User: The target is a post-transcriptional regulator from Bacillales: MEMNDISRQIEELCNSKAEEFALMGYEHITGKSIWECVSENYNENELPPLHQIVNDILTLKVTTYMNWMMVKVYKSTI

The starting nanobody, numbered sequentially along the chain, is: QVQLQESGGGLVQAGGSLRLSCAASGSTFRIFLSGWYRQAPGKEREFVATIENSDIINYADSVKGRFTISRDNAKNTVYLQMNSLKPEDTAVYYCAVALYNKTGSPVFDAYWGQGTQVTVSS

Predicted structure:
Amino acid sequence: MEMNDISRQIEELCNSKAEEFALMGYEHITGKSIWECVSENYNENELPPLHQIVNDILTLKVTTYMNWMMVKVYKSTI
Amino acid sequence: QVQLQESGGGLVQAGGSLRLSCAASGSTFRIFLSGWYRQAPGKEREFVATIENSDIINYADSVKGRFTISRDNAKNTVYLQMNSLKPEDTAVYYCAVALYNKTGSPVFDAYWGQGTQVTVSS
């Protein structure tokens, strides 16, 4: 098992999403930052079911990610 | 940052029952997934059952209908009720949990117990 197969699967999905965005011209996006975006509003004590997490990654729109990134950058420079 | 202690293993005759317990301590509030795995001598460790924090449950085909996973959140304890035991169920049974890592690297940290021996005699 591995319990960490779940992490690998999620990381692979996030990497694939980053590559999808790169093909659209949005380079230098990492799978880690995709995960940060998707998981930002999750309750750490009550994560959604795994199938919902998978769906959230697969349906993430590039505009949603880019808006999130702009807000994140603004907060880190203040 | 989670410690797991299994208990409830032992020797039982075929057709009998055992209940395994896995008590978790430490940073248990981030446990996303709890599960039982087993390893027979000379074989790879194999999945037995999991329960998500959302109560979604999955079983290996070989134990479905015979084993039941459950959780008591007040005690931070996960159970495996094993009924209709067969000699091929003989293995070391491990409890494992996946803790959500808010930083995402890795997304989940896995923690394992030391294992408890289950021996089913014919």
């Amino acid at each position: 098992m591995e319990m960490n197969d779940i992490s690998r699967q999620i990381e692979e999905l996030c990497n694939s999403k980053a590559e999808e965005f790169a093909l659209m011209g949005y380079e230098h996006i990492t799978g880690k930052s995709i995960w940060e975006c998707v998981s930002e509003n999750y309750n750490e004590n009550e994560l959604p079911p795994l199938h919902q997490i998978v769906n959230d990654i697969l349906t993430l729109k590039v505009t949603t990610y880019m808006n999130w990134m702009m807000v994140k950058v603004y907060k880190s420079t203040i | 940052q989670v410690q797991l202690q299994e208990s409830g293993g032992g020797l039982v005759q075929a057709g009998g029952s055992l209940r395994l317990s896995c008590a978790a301590s430490g940073s248990t509030f981030r446990i996303f997934l709890s599960g039982w795995y087993r390893q027979a001598p000379g074989k790879e460790r194999e999945f037995v059952a999991t329960i998500e924090n959302s109560d979604i449950i999955n079983y290996a085909d070989s134990v479905k209908g015979r084993f039941t996973i459950s959780r008591d959140n007040a005690k931070n304890t996960v159970y495996l009720q094993m009924n209709s035991l067969k000699p091929e169920d003989t293995a070391v049974y491990y409890c494992a949990v996946a803790l959500y890592n808010k930083t995402g690297s890795p997304v989940f940290d896995a923690y394992w117990g030391q294992g408890t021996q289950v021996t089913v005699s014919s």

Model: The structures and outcomes discussed here are a model's predictions, plausible but not verified by measurement.

User: In the first trial, what do F32->I and L33->I do in the nanobody's CDR1?

Model: The variant comes out far behind in the prediction. Originally, F32 rests against the target's L47, L50 and I53, and L33 against its M3 and I6. With isoleucines, the model finds no reliable placement for the nanobody. Branching near the backbone may suit these hydrophobic patches poorly, but this trial cannot separate the swaps.

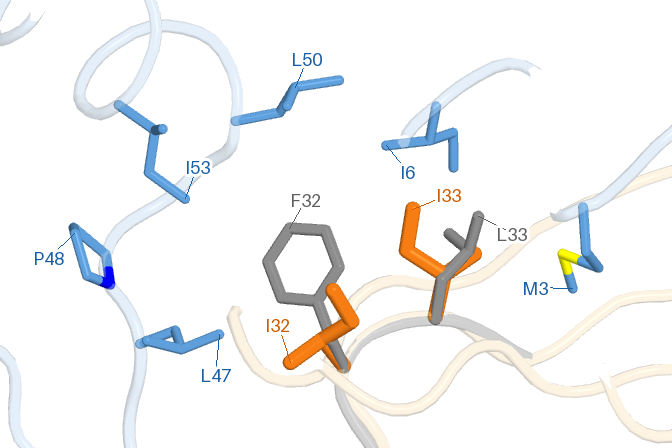
F32->I and L33->I laid onto the earlier pose, with old side chains gray, new ones orange, and target residues including M3, L47 and L50 blue. The close-ups each come from a single predicted structure, whose polar contacts are dashed; the discussion ignores those that don't recur across predictions.

User: What about P106->N in CDR3?

Model: Predicted binding is about the same, so the starting design stays. Proline and asparagine both only graze the target's S7 and E11. The neighboring binder residue V107 loses its backbone hydrogen bond to E11, at no evident net cost.

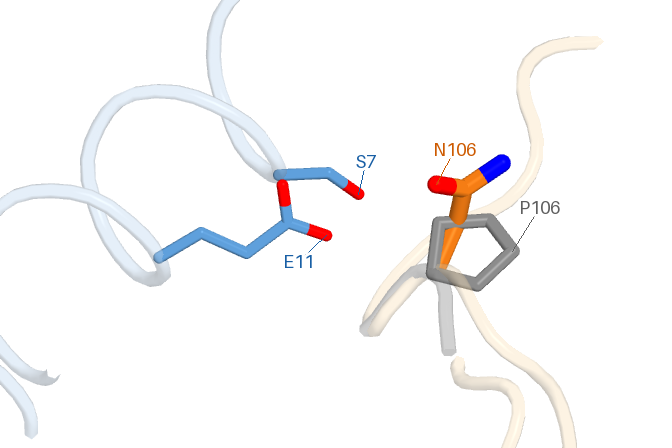
P106->N beside the target's S7 and E11.

User: And S34->A in CDR1?

Model: The modelled interaction gets stronger, making this the best design so far. Either side chain makes only marginal contact with the target's M3, so the contacts don't explain the gain. Removing a hydroxyl near a greasy methionine may help.

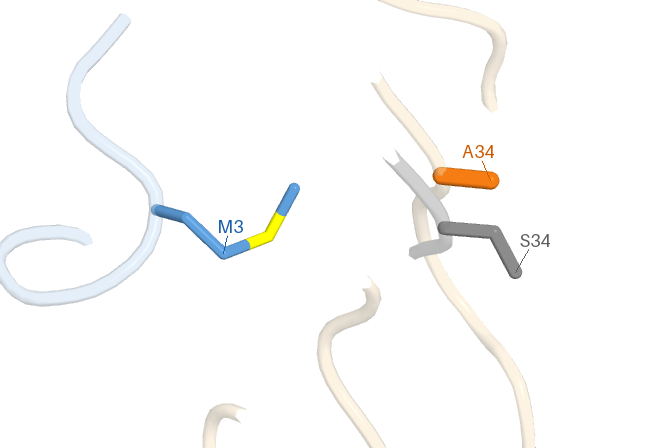
S34->A beside the target's M3.

User: Keeping A34, what happens with R30->L in CDR1, plus A98->L and V107->P in CDR3?

Model: This trial comes out ahead in the prediction, and all three swaps carry forward. R30 only brushes the target's E44 and N45 in the preceding design, whereas L30 lies against N45 and L47. L98 reaches the target's M3 and I6, which alanine hardly meets. P107 stays on the target's W35 but gives up valine's contact with I10 and the backbone hydrogen bond to E11, as proline has no amide hydrogen. The binder's N53 also gains a hydrogen bond to the target's L47 backbone. Fuller hydrophobic packing may explain the gain, though no single swap can be credited.

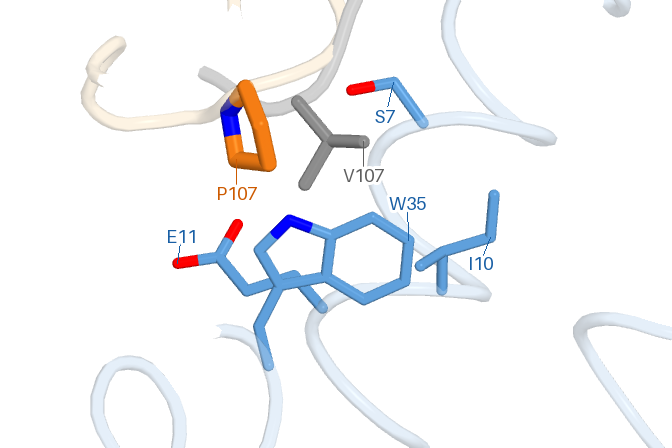
V107->P with the target's S7, I10, E11 and W35.

User: Building on that, how do K102->R and S105->P in CDR3 fare?

Model: Predicted binding is stronger, and this becomes the best design so far. K102 lies against the target's E44, while R102 forms a salt bridge with E40 and a backbone hydrogen bond to W35. P105 rests on the target's K32, which serine only skims. The binder's N101 and T103 gain backbone hydrogen bonds to W35 and K32 respectively. Together, the swaps seem to seat the loop along this helical stretch, with arginine pairing with an acid and proline perhaps stiffening the turn.

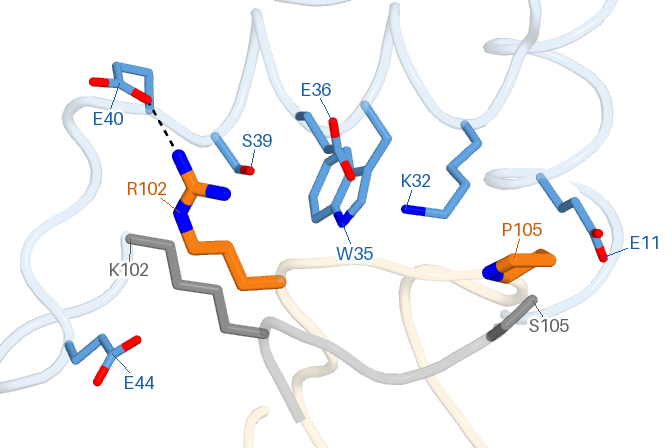
K102->R and S105->P with target residues including K32, W35, E40 and E44.

User: With those kept, what comes of F29->S in CDR1, S54->A in CDR2 and N101->L in CDR3?

Model: The modelled interaction gets much weaker. Before the swaps, F29 has no consistent target contact, S54 sits against the target's P49, and N101 makes its backbone bond to W35. Afterwards there is no dependable pose, so the loss cannot be traced to a particular contact.

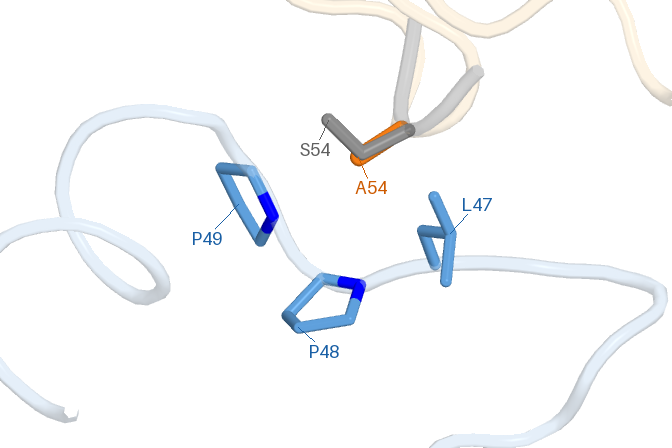
S54->A with the target's L47, P48 and P49.

User: What does N101->L do alone?

Model: It falls far behind the best design so far in the prediction. L101 has no lasting contact with the target, and the backbone bonds from binder positions 101 and 103 to the target's W35 and K32 disappear. Since these involve the backbone, asparagine probably helps indirectly, by supporting the loop's shape.

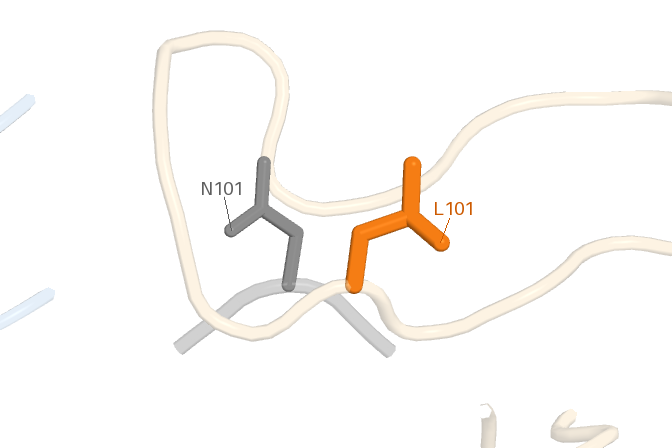
N101->L, with no target residue near enough to be drawn.

User: And S54->A alone?

Model: Predicted binding is much weaker. Serine sits against the target's P49, but with alanine the model cannot settle on a pose. The only change is a missing hydroxyl, which might help organize CDR2; the contacts themselves offer no explanation.

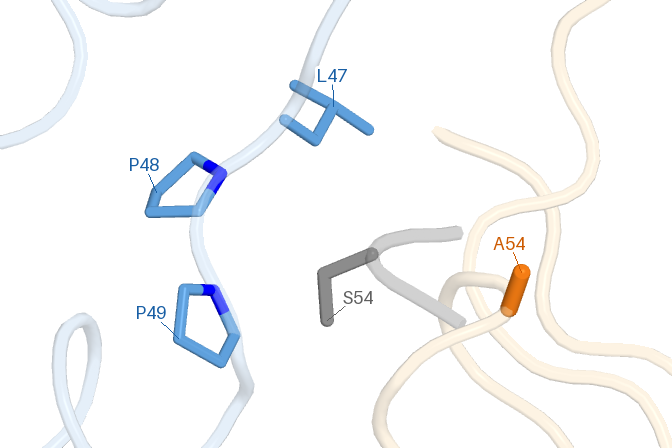
S54->A laid onto the earlier pose, near the target's L47, P48 and P49.

User: What if F32->I is the only swap in the best design so far?

Model: The prediction puts it far behind. Phenylalanine spans the target's L47, L50 and I53, while isoleucine reaches only L47. The binder's L33 picks up L50, but its N53 loses the hydrogen bond to the L47 backbone. This patch appears to need the ring's size and shape as well as its hydrophobicity.

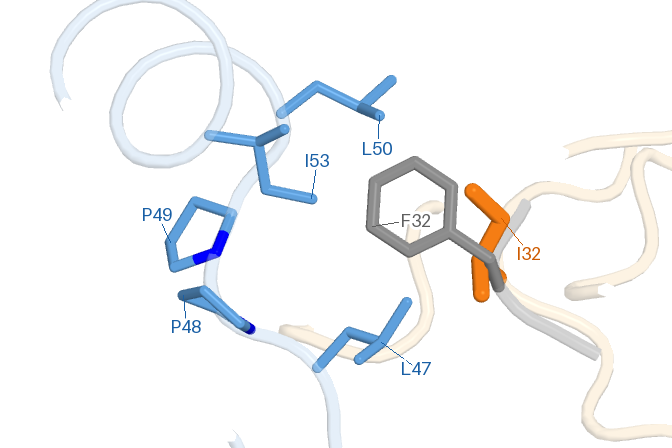
F32->I with target residues including L47, L50 and I53.

User: How about I56->L in CDR2, with R102->H and T103->E in CDR3?

Model: Together they make the modelled interaction much weaker. L56 rests on the target's P49 just as isoleucine does, and E103 keeps the backbone bond to K32. H102, however, loses both the salt bridge to the target's E40 and the backbone bond to W35. Histidine is shorter than arginine and mostly uncharged, which makes it a likely culprit, though it is not isolated here.

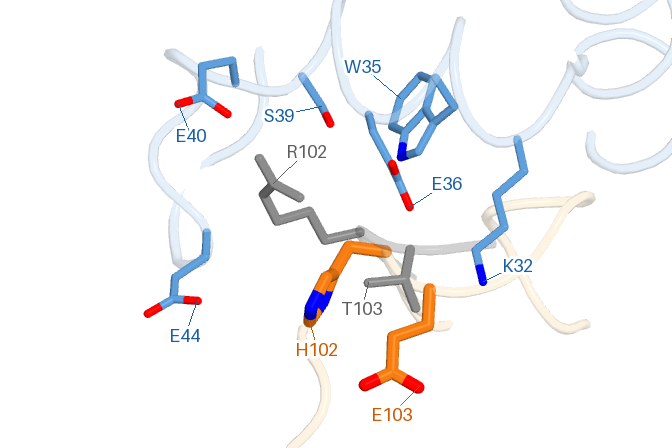
R102->H and T103->E with target residues including K32, W35 and E40.

User: What happens with G104->Y in CDR3?

Model: This variant comes out well behind in the prediction, by a large margin. Tyrosine packs against the target's K32 and W35, which glycine scarcely reaches. Yet the binder's N101 loses its backbone bond to W35, and its framework residue Y37 loses a hydrogen bond to the target's M3 backbone. The turn may need glycine's small size or flexibility more than extra packing.

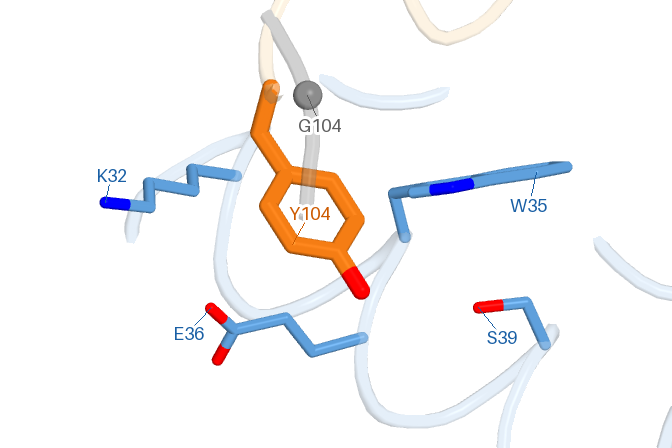
G104->Y with the target's K32, W35, E36 and S39.

User: What about F29->S together with T103->R and P106->G?

Model: Predicted binding is far weaker. Binder position 29 has no regular target contact before or after. R103 loses threonine's backbone bond to the target's K32, and G106 grazes only E11, where proline also grazes S7. The binder's N101 and R102 lose their backbone bonds to W35. A looser loop, or an arginine near the positive K32, could be responsible, but the effects are entangled.

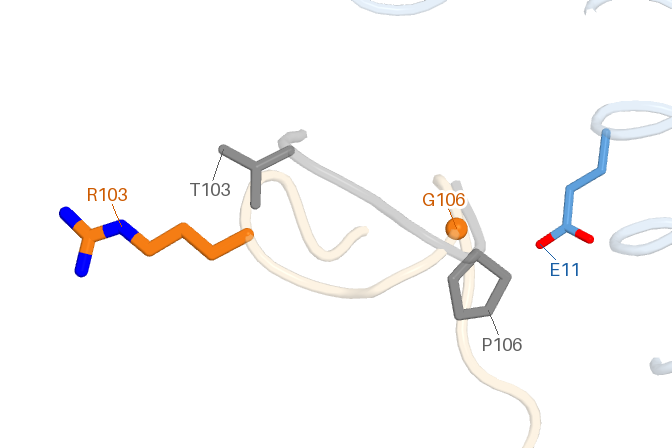
T103->R and P106->G near the target's E11, with the old binder laid onto the new pose.

User: And D109->K in CDR3?

Model: The modelled interaction gets much weaker. Both aspartate and lysine sit at the fringe of the target's S7, and the binder's L30 loses contact with the target's E44. That hardly explains so large a drop. Reversing the charge may disturb the base of CDR3.

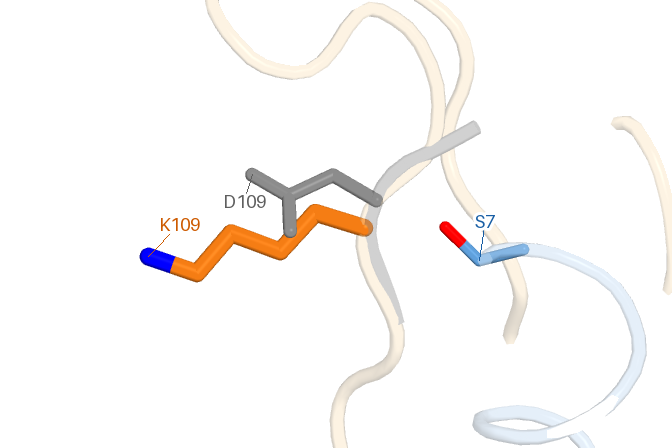
D109->K beside the target's S7.

User: How does the combination of F29->S, S54->A and T103->R do?

Model: It trails the best design so far by a wide margin in the prediction. S29, like phenylalanine, stays clear of stable contact. A54 has a pose this time and rests on the target's P49 as serine does, so alanine can fit there. R103 merely brushes the target's K32, without the backbone bond, and the binder's N101 loses its bond to W35. S54->A is already costly alone, so the other swaps' share is unclear.

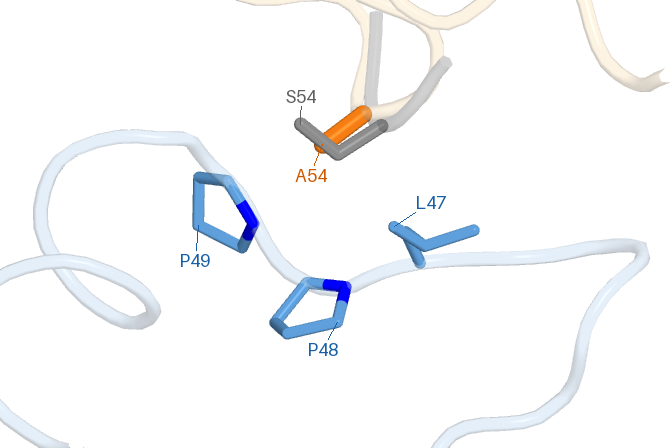
S54->A near the target's L47, P48 and P49.

User: What if N101->L is paired with T103->R?

Model: Predicted binding is again much weaker. Both positions lose their backbone bonds, to the target's W35 and K32 respectively, and neither new residue holds a contact. The binder's R102 forms a salt bridge with the target's E44 but loses its own bond to W35. This resembles N101->L alone and suggests a displaced loop.

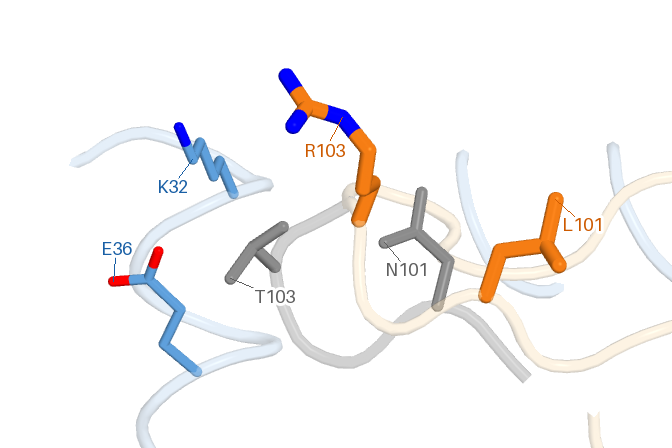
N101->L and T103->R with the target's K32 and E36.

User: What do N101->W and A110->N do in CDR3?

Model: The pair comes out far behind in the prediction. N110 lies against the target's M3 and N4, as alanine does. W101 finds no stable contact, and the backbone bonds from binder positions 101 and 102 to the target's W35 are gone. As with leucine, a bulky hydrophobic residue at 101 seems to upset the loop, though N110 may contribute.

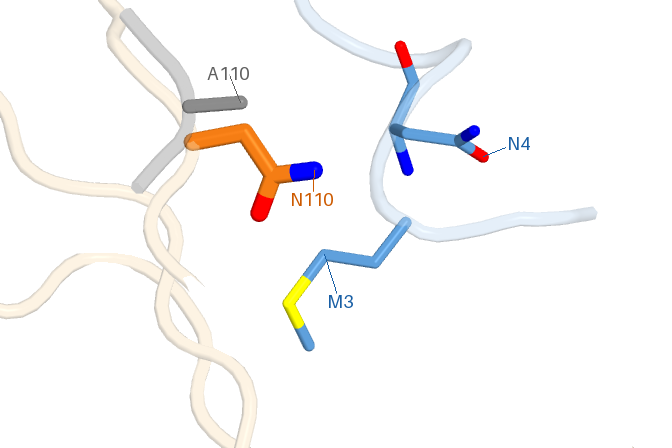
A110->N with the target's M3 and N4.

User: And F108->Y in CDR3?

Model: The modelled interaction gets far weaker. F108 nestles among the target's I10, W35 and I53, with a backbone hydrogen bond to S7. With tyrosine, no trustworthy pose emerges. The added hydroxyl probably lacks room or a polar partner in this hydrophobic pocket.

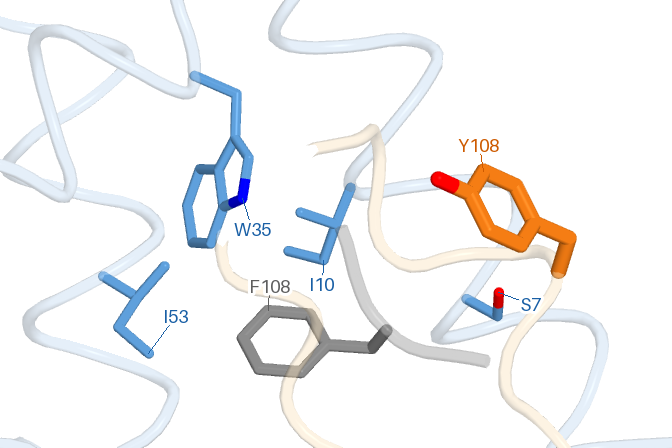
F108->Y laid onto the earlier pose, with the target's S7, I10, W35 and I53.

User: What about R102->T?

Model: Predicted binding is much weaker. Threonine only skims the target's E44, giving up arginine's salt bridge to E40 and backbone bond to W35. The binder's N101 loses its bond to W35 too. Together with the histidine result, this suggests that position 102 benefits from a long, positive side chain.

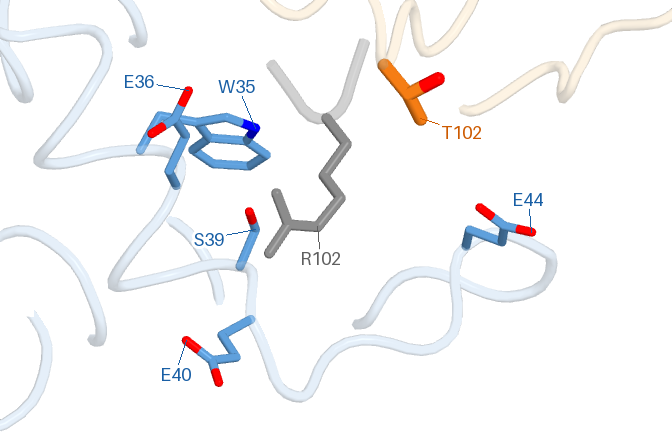
R102->T with target residues including W35, E40 and E44.

User: Which design is best overall, and what does this target want from a binder?

Model: The best carries R30->L, S34->A, A98->L, K102->R, S105->P and V107->P. It comes out far ahead of the start in the prediction, with a confidently modelled interface.

Its sequence is: QVQLQESGGGLVQAGGSLRLSCAASGSTFLIFLAGWYRQAPGKEREFVATIENSDIINYADSVKGRFTISRDNAKNTVYLQMNSLKPEDTAVYYCAVLLYNRTGPPPFDAYWGQGTQVTVSS

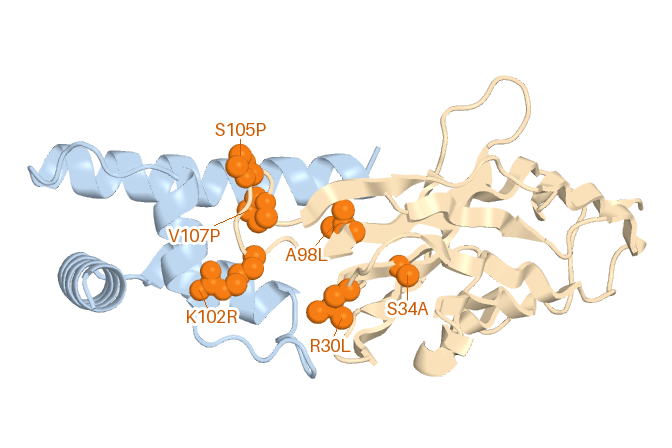
The final complex, with the target pale blue, the binder pale orange, and side chains that differ from the start as orange spheres.

The predictions favor closely fitted hydrophobic side chains: the binder's F32 across the target's L47, L50 and I53, and its F108 among I10, W35 and I53. The binder's L33, Y37, L98 and W112 gather around the target's M3, with alanine preferred to serine at nearby binder position 34. Its L30 and Y100 also cover the target's L47, while CDR2 keeps a small polar S54 against P49.

They also favor a CDR3 shaped to make backbone hydrogen bonds to the target's K32 and W35. That loop has a polar N101, a long, positive R102 reaching the target's E40, T103, a small G104, and prolines at 105 and 107, though the prolines' individual contributions are unresolved. Binder position 106 tolerates asparagine in the starting design.

The predictions argue against isoleucine at binder position 32, alanine at 54, bulky hydrophobic residues at 101, short side chains at 102, tyrosine at 104 or 108, and lysine at 109. Extra packing or a different salt bridge does not make up for losing the loop's backbone bonds in these models.